Substitutions in a minibinder against an ACT domain-containing protein

The starting design is a 63-residue minibinder that lies along exposed strand edges of its target, an ACT domain-containing protein from Phycisphaerae bacterium. Every structure and binding effect described here is a computational prediction, not a measurement.

Target sequence: MAEIRQHIVAEVHDEAGKLSELTDRIKFAGVNIQAMCGWSEKGRGHVMFLTDDNDKAVEAIGPVVDNVRTEEVVCVMVPNRPGALSEVAHKVGDIGIFIKAIYAGPDDETEAMIILSTDNNARAVAEIA

Starting design: MSRMPKLLYPDKGTSFAILFDGDDAYVASERDGEQYARRFPREELMEILERTSKSGLEDVVKS

A model of the two together, with the target as the first chain:
Amino acid sequence: MAEIRQHIVAEVHDEAGKLSELTDRIKFAGVNIQAMCGWSEKGRGHVMFLTDDNDKAVEAIGPVVDNVRTEEVVCVMVPNRPGALSEVAHKVGDIGIFIKAIYAGPDDETEAMIILSTDNNARAVAEIA
Amino acid sequence: MSRMPKLLYPDKGTSFAILFDGDDAYVASERDGEQYARRFPREELMEILERTSKSGLEDVVKS
Repeated sequence: MAEIRQHIVAEVHDEAGKLSELTDRIKFAGVNIQAMCGWSEKGRGHVMFLTDDNDKAVEAIGPVVDNVRTEEVVCVMVPNRPGALSEVAHKVGDIGIFIKAIYAGPDDETEAMIILSTDNNARAVAEIA
Repeated sequence: MSRMPKLLYPDKGTSFAILFDGDDAYVASERDGEQYARRFPREELMEILERTSKSGLEDVVKS
């Protein structure tokens, strides 16, 4: 089903080795990264990721990022078959909610956790459920 | 362009990411250690998702 969770958003100077440093610090803190993605813009790196202990992850990377915070996201389990992701995205989009990002979390070949960042996550969760 | 997502996934589990920016969608996926990224019009990506599974999306991004 769908639920609200927290994921981490960080901004870093986009330089060689920075992303490996982030993941190394989180790993050494004993925290599992469940999903992670990012992008670069004008020498700045932006990352977003889901962990099993966000407080520890934020603490571990705080010294080496320019900004870090947690934000609410929608996590939903979808079957690994044609149309399943689209059904969720259309439920949200059809009621006028803007989807900012979608990324994949853990899966087990039959289902995947999908993470949605939207402009109204509470309403999105209600529509998906 | 600079808005292309990158999968920063150290272990496994994350096979794709999509960033929406207005009428554009930027998609990244990974298979066997190789990463691919592609831009789509938002509406075109939504149509692709209607007929594609999670694993099928990886193939679409590669093309």

The binder's first strand pairs with the target, with Phe16, Ile18 and Phe20 forming backbone hydrogen bonds to target Ala104, Ile102 and Lys100. In the binder's N-terminal loop, Lys6 and Leu8 bond likewise to target Gly38 and Met36. Leu49 and Glu50, in the binder's first helix, rest against the target helix bearing Leu85, Ser86 and His90, while binder Lys54 forms a salt bridge with target Asp107. Each design is compared with the reference, the best design up to that point, which is initially the starting design.

L49Y is predicted to be tolerated, leaving binding about the same. Like leucine, the tyrosine lies against target Leu85 and Ser86, and it also reaches Ala89, while the hydrogen bond from binder Glu50 to target His90 disappears. The site appears to have room for an aromatic ring without rewarding it. Leu49 stays.

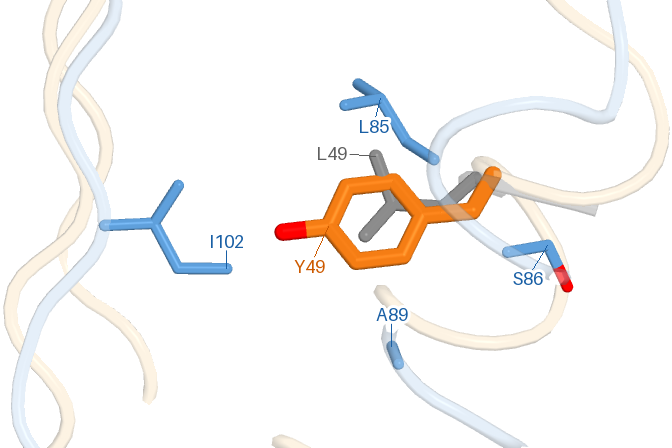
Close-up of L49Y, with the old side chain in gray, the new one in orange, and target Leu85, Ser86, Ala89 and Ile102 in blue. Only one of the repeated predictions is pictured each time, with dashes for its possible hydrogen bonds; only those that persist from model to model count as bonds in the text.

K54P, at the start of the binder's second helix, is predicted to strengthen binding greatly. Proline gives up the salt bridge to target Asp107, keeps the contact with Ala112 and adds Asn80 and Leu85. Binder Ser55 gains a hydrogen bond to target Asn80 and binder Met1 meets target Glu41 and Lys42, although the Glu50 bond to His90 is lost. Proline suits the first turn of a helix, and its rigid, nonpolar ring plausibly fits this surface better than a flexible lysine. This design becomes the reference.

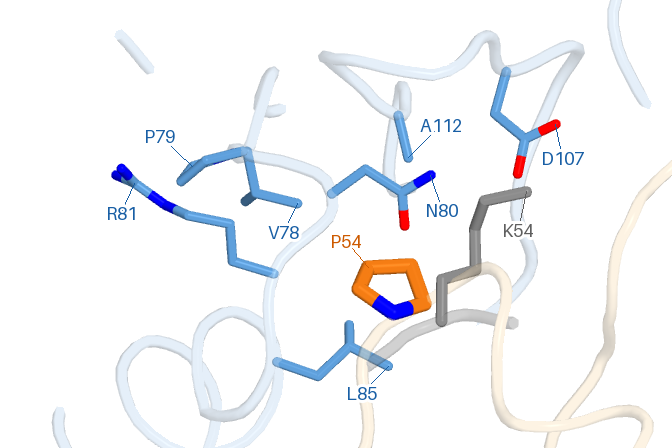
Close-up of K54P among target residues including Asn80, Leu85, Asp107 and Ala112.

M4L, in the N-terminal loop, gives a much poorer predicted binder. Methionine and leucine both only graze target Gly38 and Trp39, and the one change elsewhere is an added contact between binder Phe16 and target Tyr103. The contacts do not explain the result. Met4 is retained.

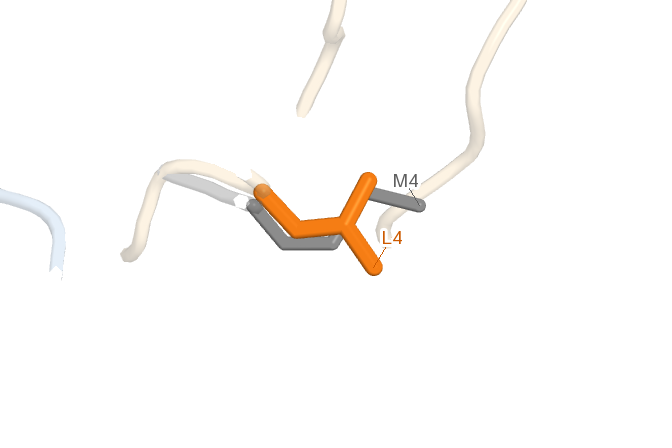
Close-up of M4L, with no target residue near enough to be drawn.

E58Y, in the second helix, is predicted to be highly advantageous. Neither residue makes a lasting contact with the target, so the effect is presumably indirect, perhaps through how the binder's own fold settles. Binder Thr14 gains a backbone hydrogen bond to target Asp107, and binder Ser15 comes to rest on target Gly105 and Pro106. Meanwhile binder Met1, Glu50 and Pro54 lose contact with target Lys42, Ser86 and Ala112, respectively. The reference now carries K54P+E58Y.

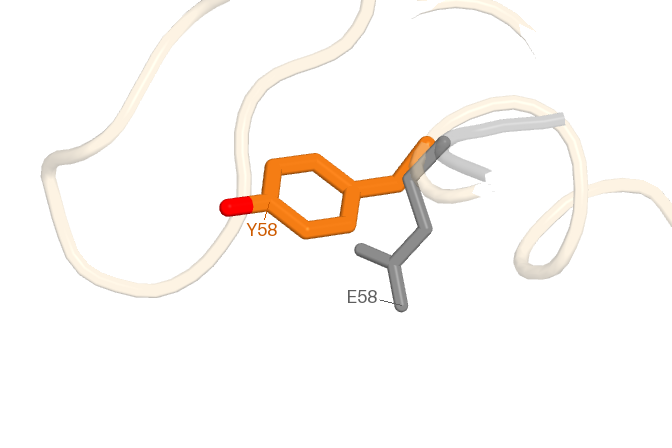
Close-up of E58Y, with no target residue within drawing range.

L49K is predicted to weaken binding severely. In the reference, Leu49 covers target Leu85 and Ser86 and forms a backbone hydrogen bond with Gly83. With lysine the binder adopts a different pose, in which this residue touches target Leu19 and Ser20 and hydrogen-bonds to Thr23 and the Gly17 backbone. Since tyrosine was accepted earlier, the likely problem is a charge against a partly nonpolar surface, rather than size. The substitution is dropped.

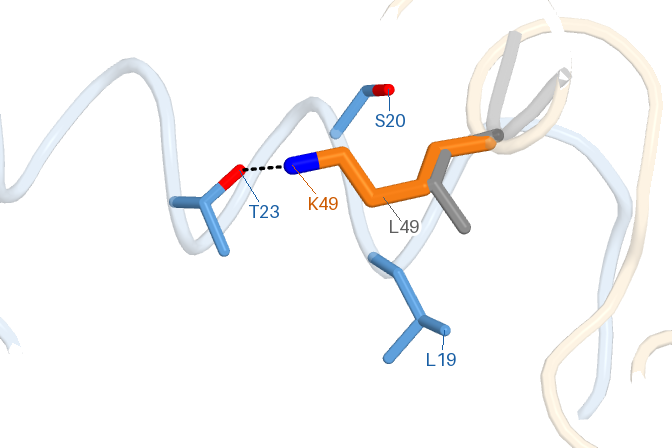
Close-up of L49K beside target Leu19, Ser20 and Thr23, with the old binder laid onto the new pose.

I18R, in the first strand, is predicted to be very damaging. Ile18 both lies against target Ile102 and pairs with its backbone, whereas the arginine design yields no reliable bound arrangement. A branched, nonpolar residue suits a strand, and a long, charged one probably cannot be accommodated in the middle of this pairing. Ile18 remains.

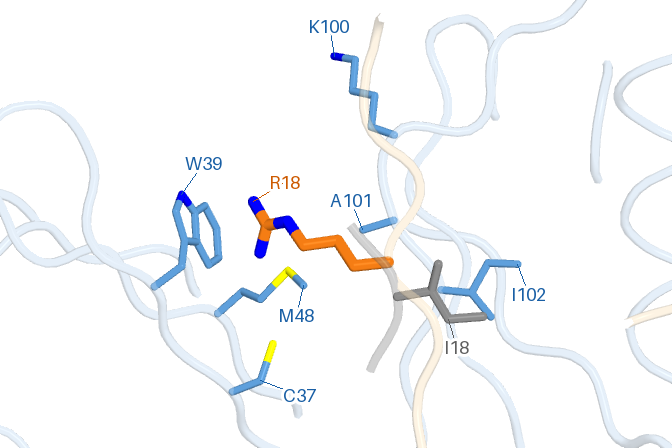
Close-up of I18R laid onto the earlier design's pose, near target Cys37, Trp39, Met48 and Ile102.

With M4F, predicted binding is essentially unchanged. Phenylalanine skims target Gly38 and Trp39 as methionine does, while binder Met1 picks up contacts with target Leu19, Gly38 and Trp39. That a large ring is accepted where leucine was not argues against a simple rule of size or hydrophobicity. The reference keeps Met4.

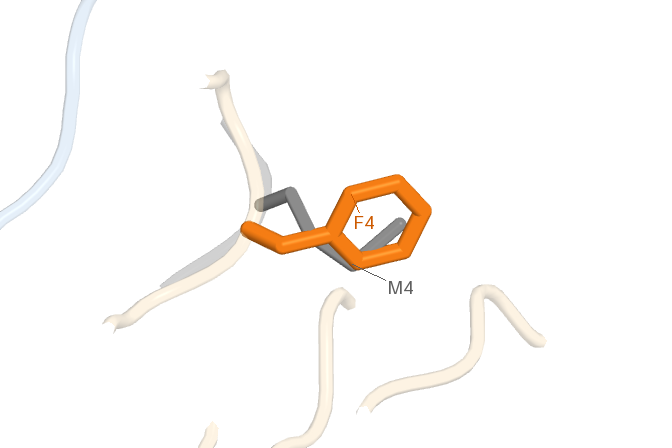
Close-up of M4F, with no target residue close enough to appear.

K6L has no appreciable predicted effect on binding. This loop residue holds target Gly38 through a backbone hydrogen bond, which leucine makes just as lysine does, so the positive charge appears dispensable. The substitution is not carried forward.

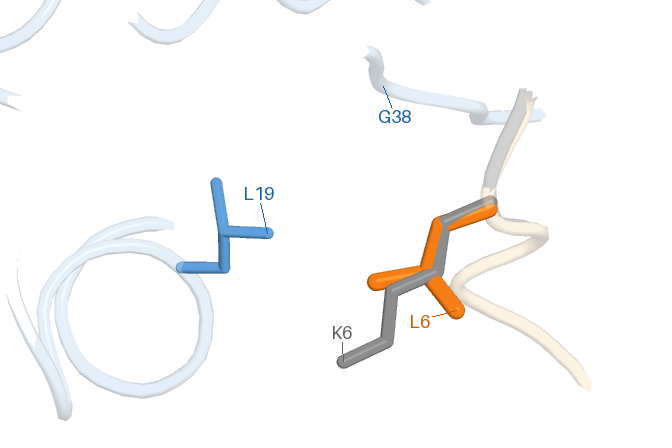
Close-up of K6L near target Leu19 and Gly38.

F16H, in the first strand, makes a far poorer predicted binder. Histidine preserves the backbone bond to target Ala104 but loses the phenylalanine's side-chain contacts with Leu85, Ile102, Ala104 and Ile114. Binder Ser15 also leaves target Gly105 and Pro106, and binder Tyr9 leaves target Lys27. New contacts from binder Pro54 to target Ala84 and from Ser55 to target Asp107 do not compensate. A smaller, polar ring seems a poor filling for this hydrophobic pocket, and Phe16 is kept.

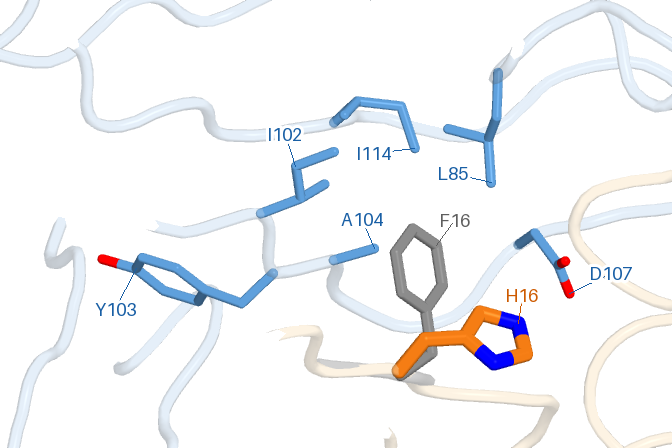
Close-up of F16H among target residues including Leu85, Ile102, Ala104 and Ile114.

At the neighboring strand position, S15L is predicted to weaken binding markedly. Serine sits closely against target Gly105 and Pro106, whereas leucine only brushes Ala104 and Gly105. The backbone bonds from binder Thr14 to target Asp107 and from binder Thr52 to target Gly83 are also lost. The bulkier side chain may keep the strand from approaching the target loop. Ser15 stays.

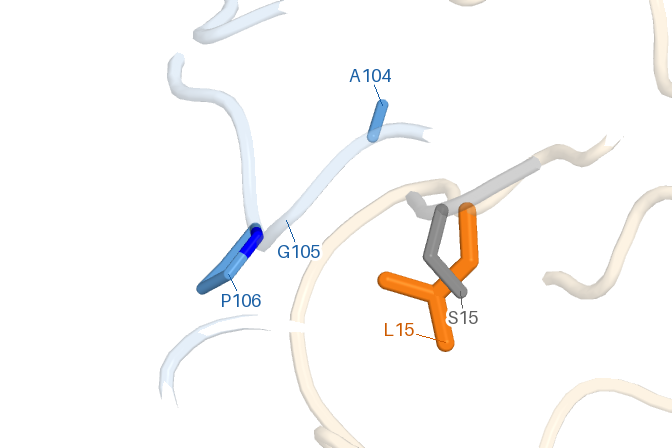
Close-up of S15L beside target Ala104, Gly105 and Pro106.

L8F is predicted to be tolerated, with no clear gain or loss. Leu8 nestles among target Leu19, Met36, Cys37 and Val47 and bonds to the Met36 backbone. Phenylalanine trades all of this for a contact with Thr23, while binder Met1 regains target Lys42. The design therefore seems not to depend on this exact placement of the loop. The reference is unchanged.

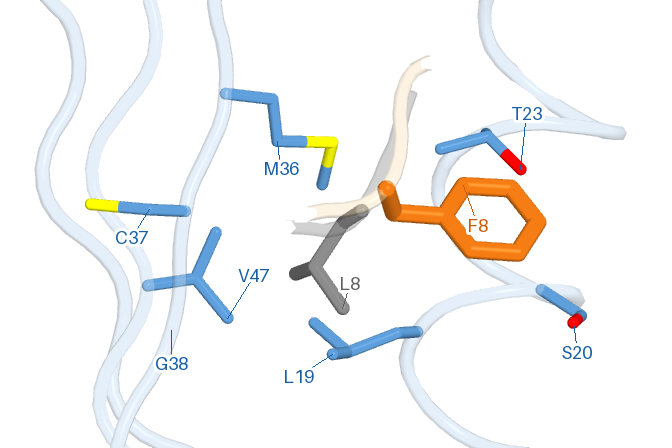
Close-up of L8F with target residues including Leu19, Thr23, Met36, Cys37 and Val47.

T52I, in the loop between the first and second helices, is predicted to be strongly damaging. Thr52 forms a backbone hydrogen bond with target Gly83, but with isoleucine the binder lies differently and this residue bonds to target Gly17 instead. Threonine's hydroxyl or smaller size may help shape the loop, although a backbone contact alone cannot establish the cause. Thr52 is retained.

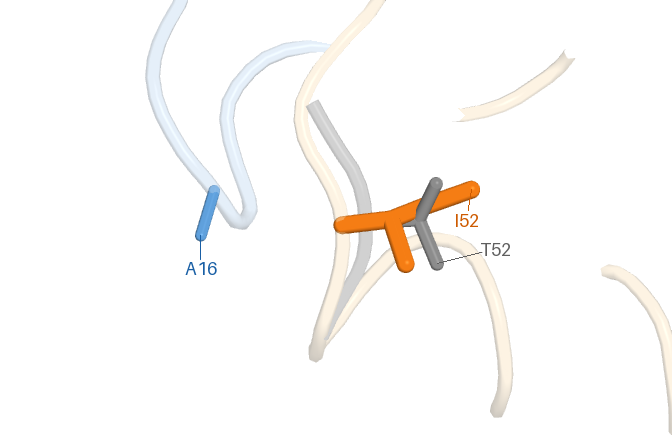
Close-up of T52I near target Ala16, with the old binder laid onto the new pose.

K6E leaves predicted binding about where it was. Glutamate keeps the backbone bond to target Gly38 and adds a contact with target Leu19. With positive, nonpolar and negative side chains all accepted, this position appears to contribute mainly through its backbone. Lys6 remains in the reference.

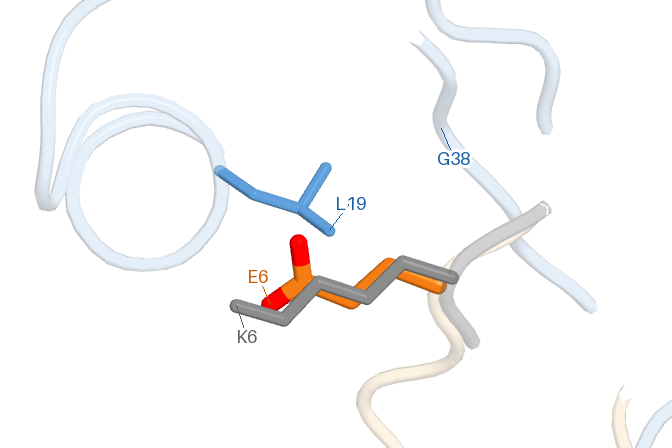
Close-up of K6E near target Leu19 and Gly38.

R3K, near the N-terminus, yields a comparable predicted binder. Lysine preserves the arginine's salt bridge with target Glu41 and also lies against that residue. Either positive side chain seems able to serve here, and Arg3 is kept.

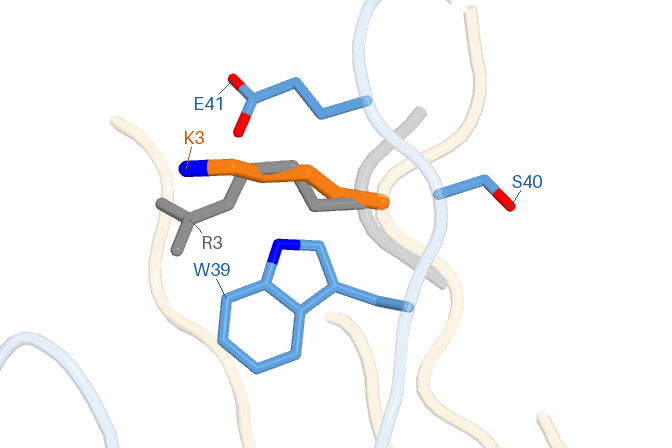
Close-up of R3K beside target Trp39, Ser40 and Glu41.

A17I, in the first strand, is predicted to weaken binding substantially. Isoleucine keeps the alanine's contact with target Cys37 and adds Tyr103, and binder Leu8, Tyr9 and Pro54 gain contacts with target Gly38, Met36 and Ala112, respectively. However, binder Thr14 loses its bond to target Asp107, and binder Ser15 separates from target Gly105 and Pro106. The extra bulk probably displaces the beginning of the strand, a cost that the added contacts do not offset. Ala17 stays.

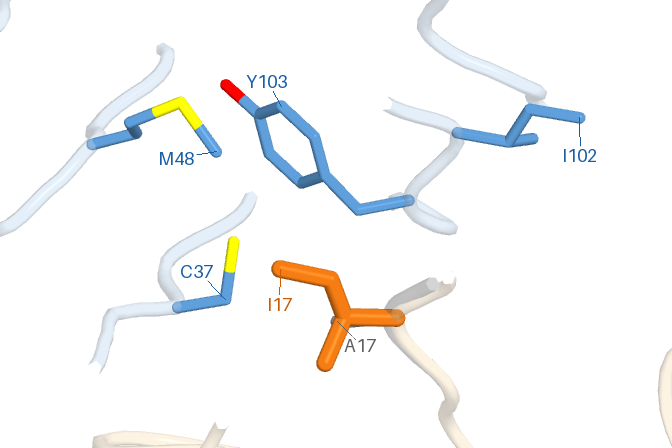
Close-up of A17I among target Cys37, Met48, Ile102 and Tyr103.

E50T, in the first helix, gives a considerably poorer predicted binder. In the reference, Glu50 only lightly touches target Pro82, Gly83, Ser86 and His90, and threonine keeps all but the His90 contact. So small a difference does not explain the result, though threonine's lower preference for helices may contribute. The substitution is not adopted.

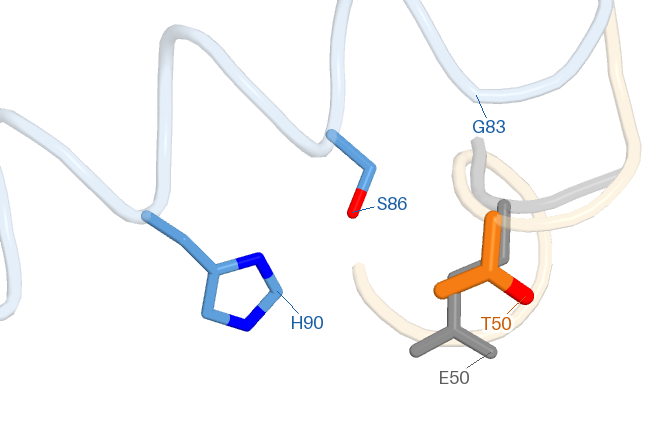
Close-up of E50T near target Gly83, Ser86 and His90.

L7R is predicted to be neutral for binding. Leucine only grazes target Met36 and Cys37, whereas arginine lies along target Leu19 and hydrogen-bonds to Ser20 and the Gly38 backbone. Binder Pro5, Lys6 and Tyr9 gain contacts with target Cys37, Ser40 and Met36, respectively, while binder Leu8 loses its hold on target Leu19 and Met36. The loop appears to exchange one arrangement for an equivalent one, and the reference stands.

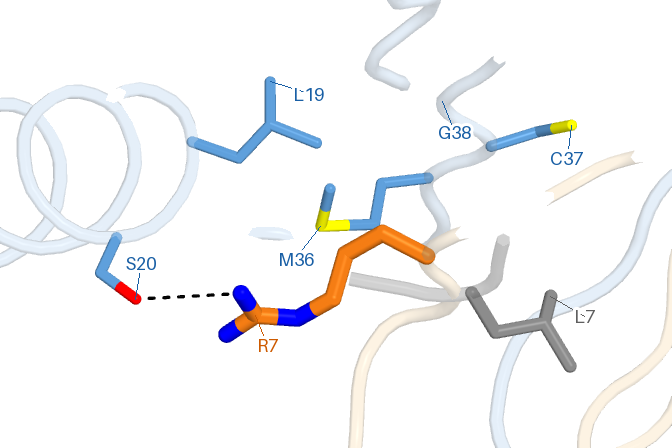
Close-up of L7R with target Leu19, Ser20, Met36, Cys37 and Gly38.

The best design overall is K54P+E58Y, a much better predicted binder than the starting design, with a confidently modelled interface.

Final design: MSRMPKLLYPDKGTSFAILFDGDDAYVASERDGEQYARRFPREELMEILERTSPSGLYDVVKS

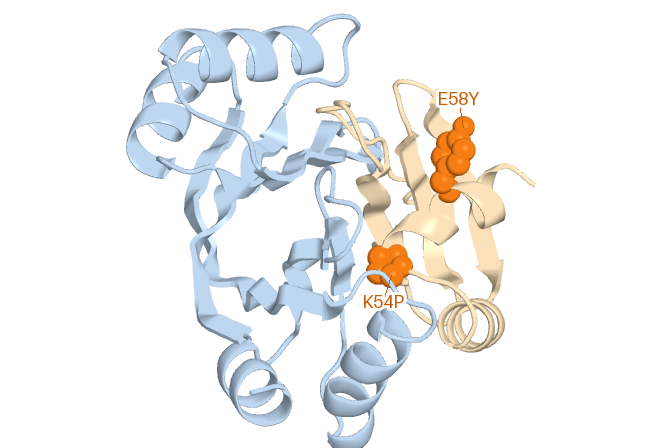
The whole final complex, with the target in pale blue, the binder in pale orange and the side chains that differ from the start as orange spheres.

Taken together, the predictions favor a binder whose first strand pairs closely with the target from Lys100 to Asp107. That strand is best served by a nonpolar aromatic residue at position 16 for the pocket of target Leu85, Ile102, Ala104 and Ile114, a branched nonpolar residue at 18, and small residues at 15 and 17. Binder Leu19 and Phe20 extend the interface over target Trp39 and Ile99 to Ile102, but were not varied.

Against the target loop and helix from Asn80 to His90, the predictions favor leucine or tyrosine at binder position 49, glutamate over threonine at 50, threonine over isoleucine at 52, and proline at 54, even at the cost of a salt bridge. Tyrosine at 58 is favored despite having no steady target contact. The N-terminal loop is more permissive, accepting the substitutions tried at 3, 6, 7 and 8, and phenylalanine but not leucine at 4. The main changes to avoid are a positive charge at 18 or 49, a polar ring at 16, and added bulk at 15 or 17.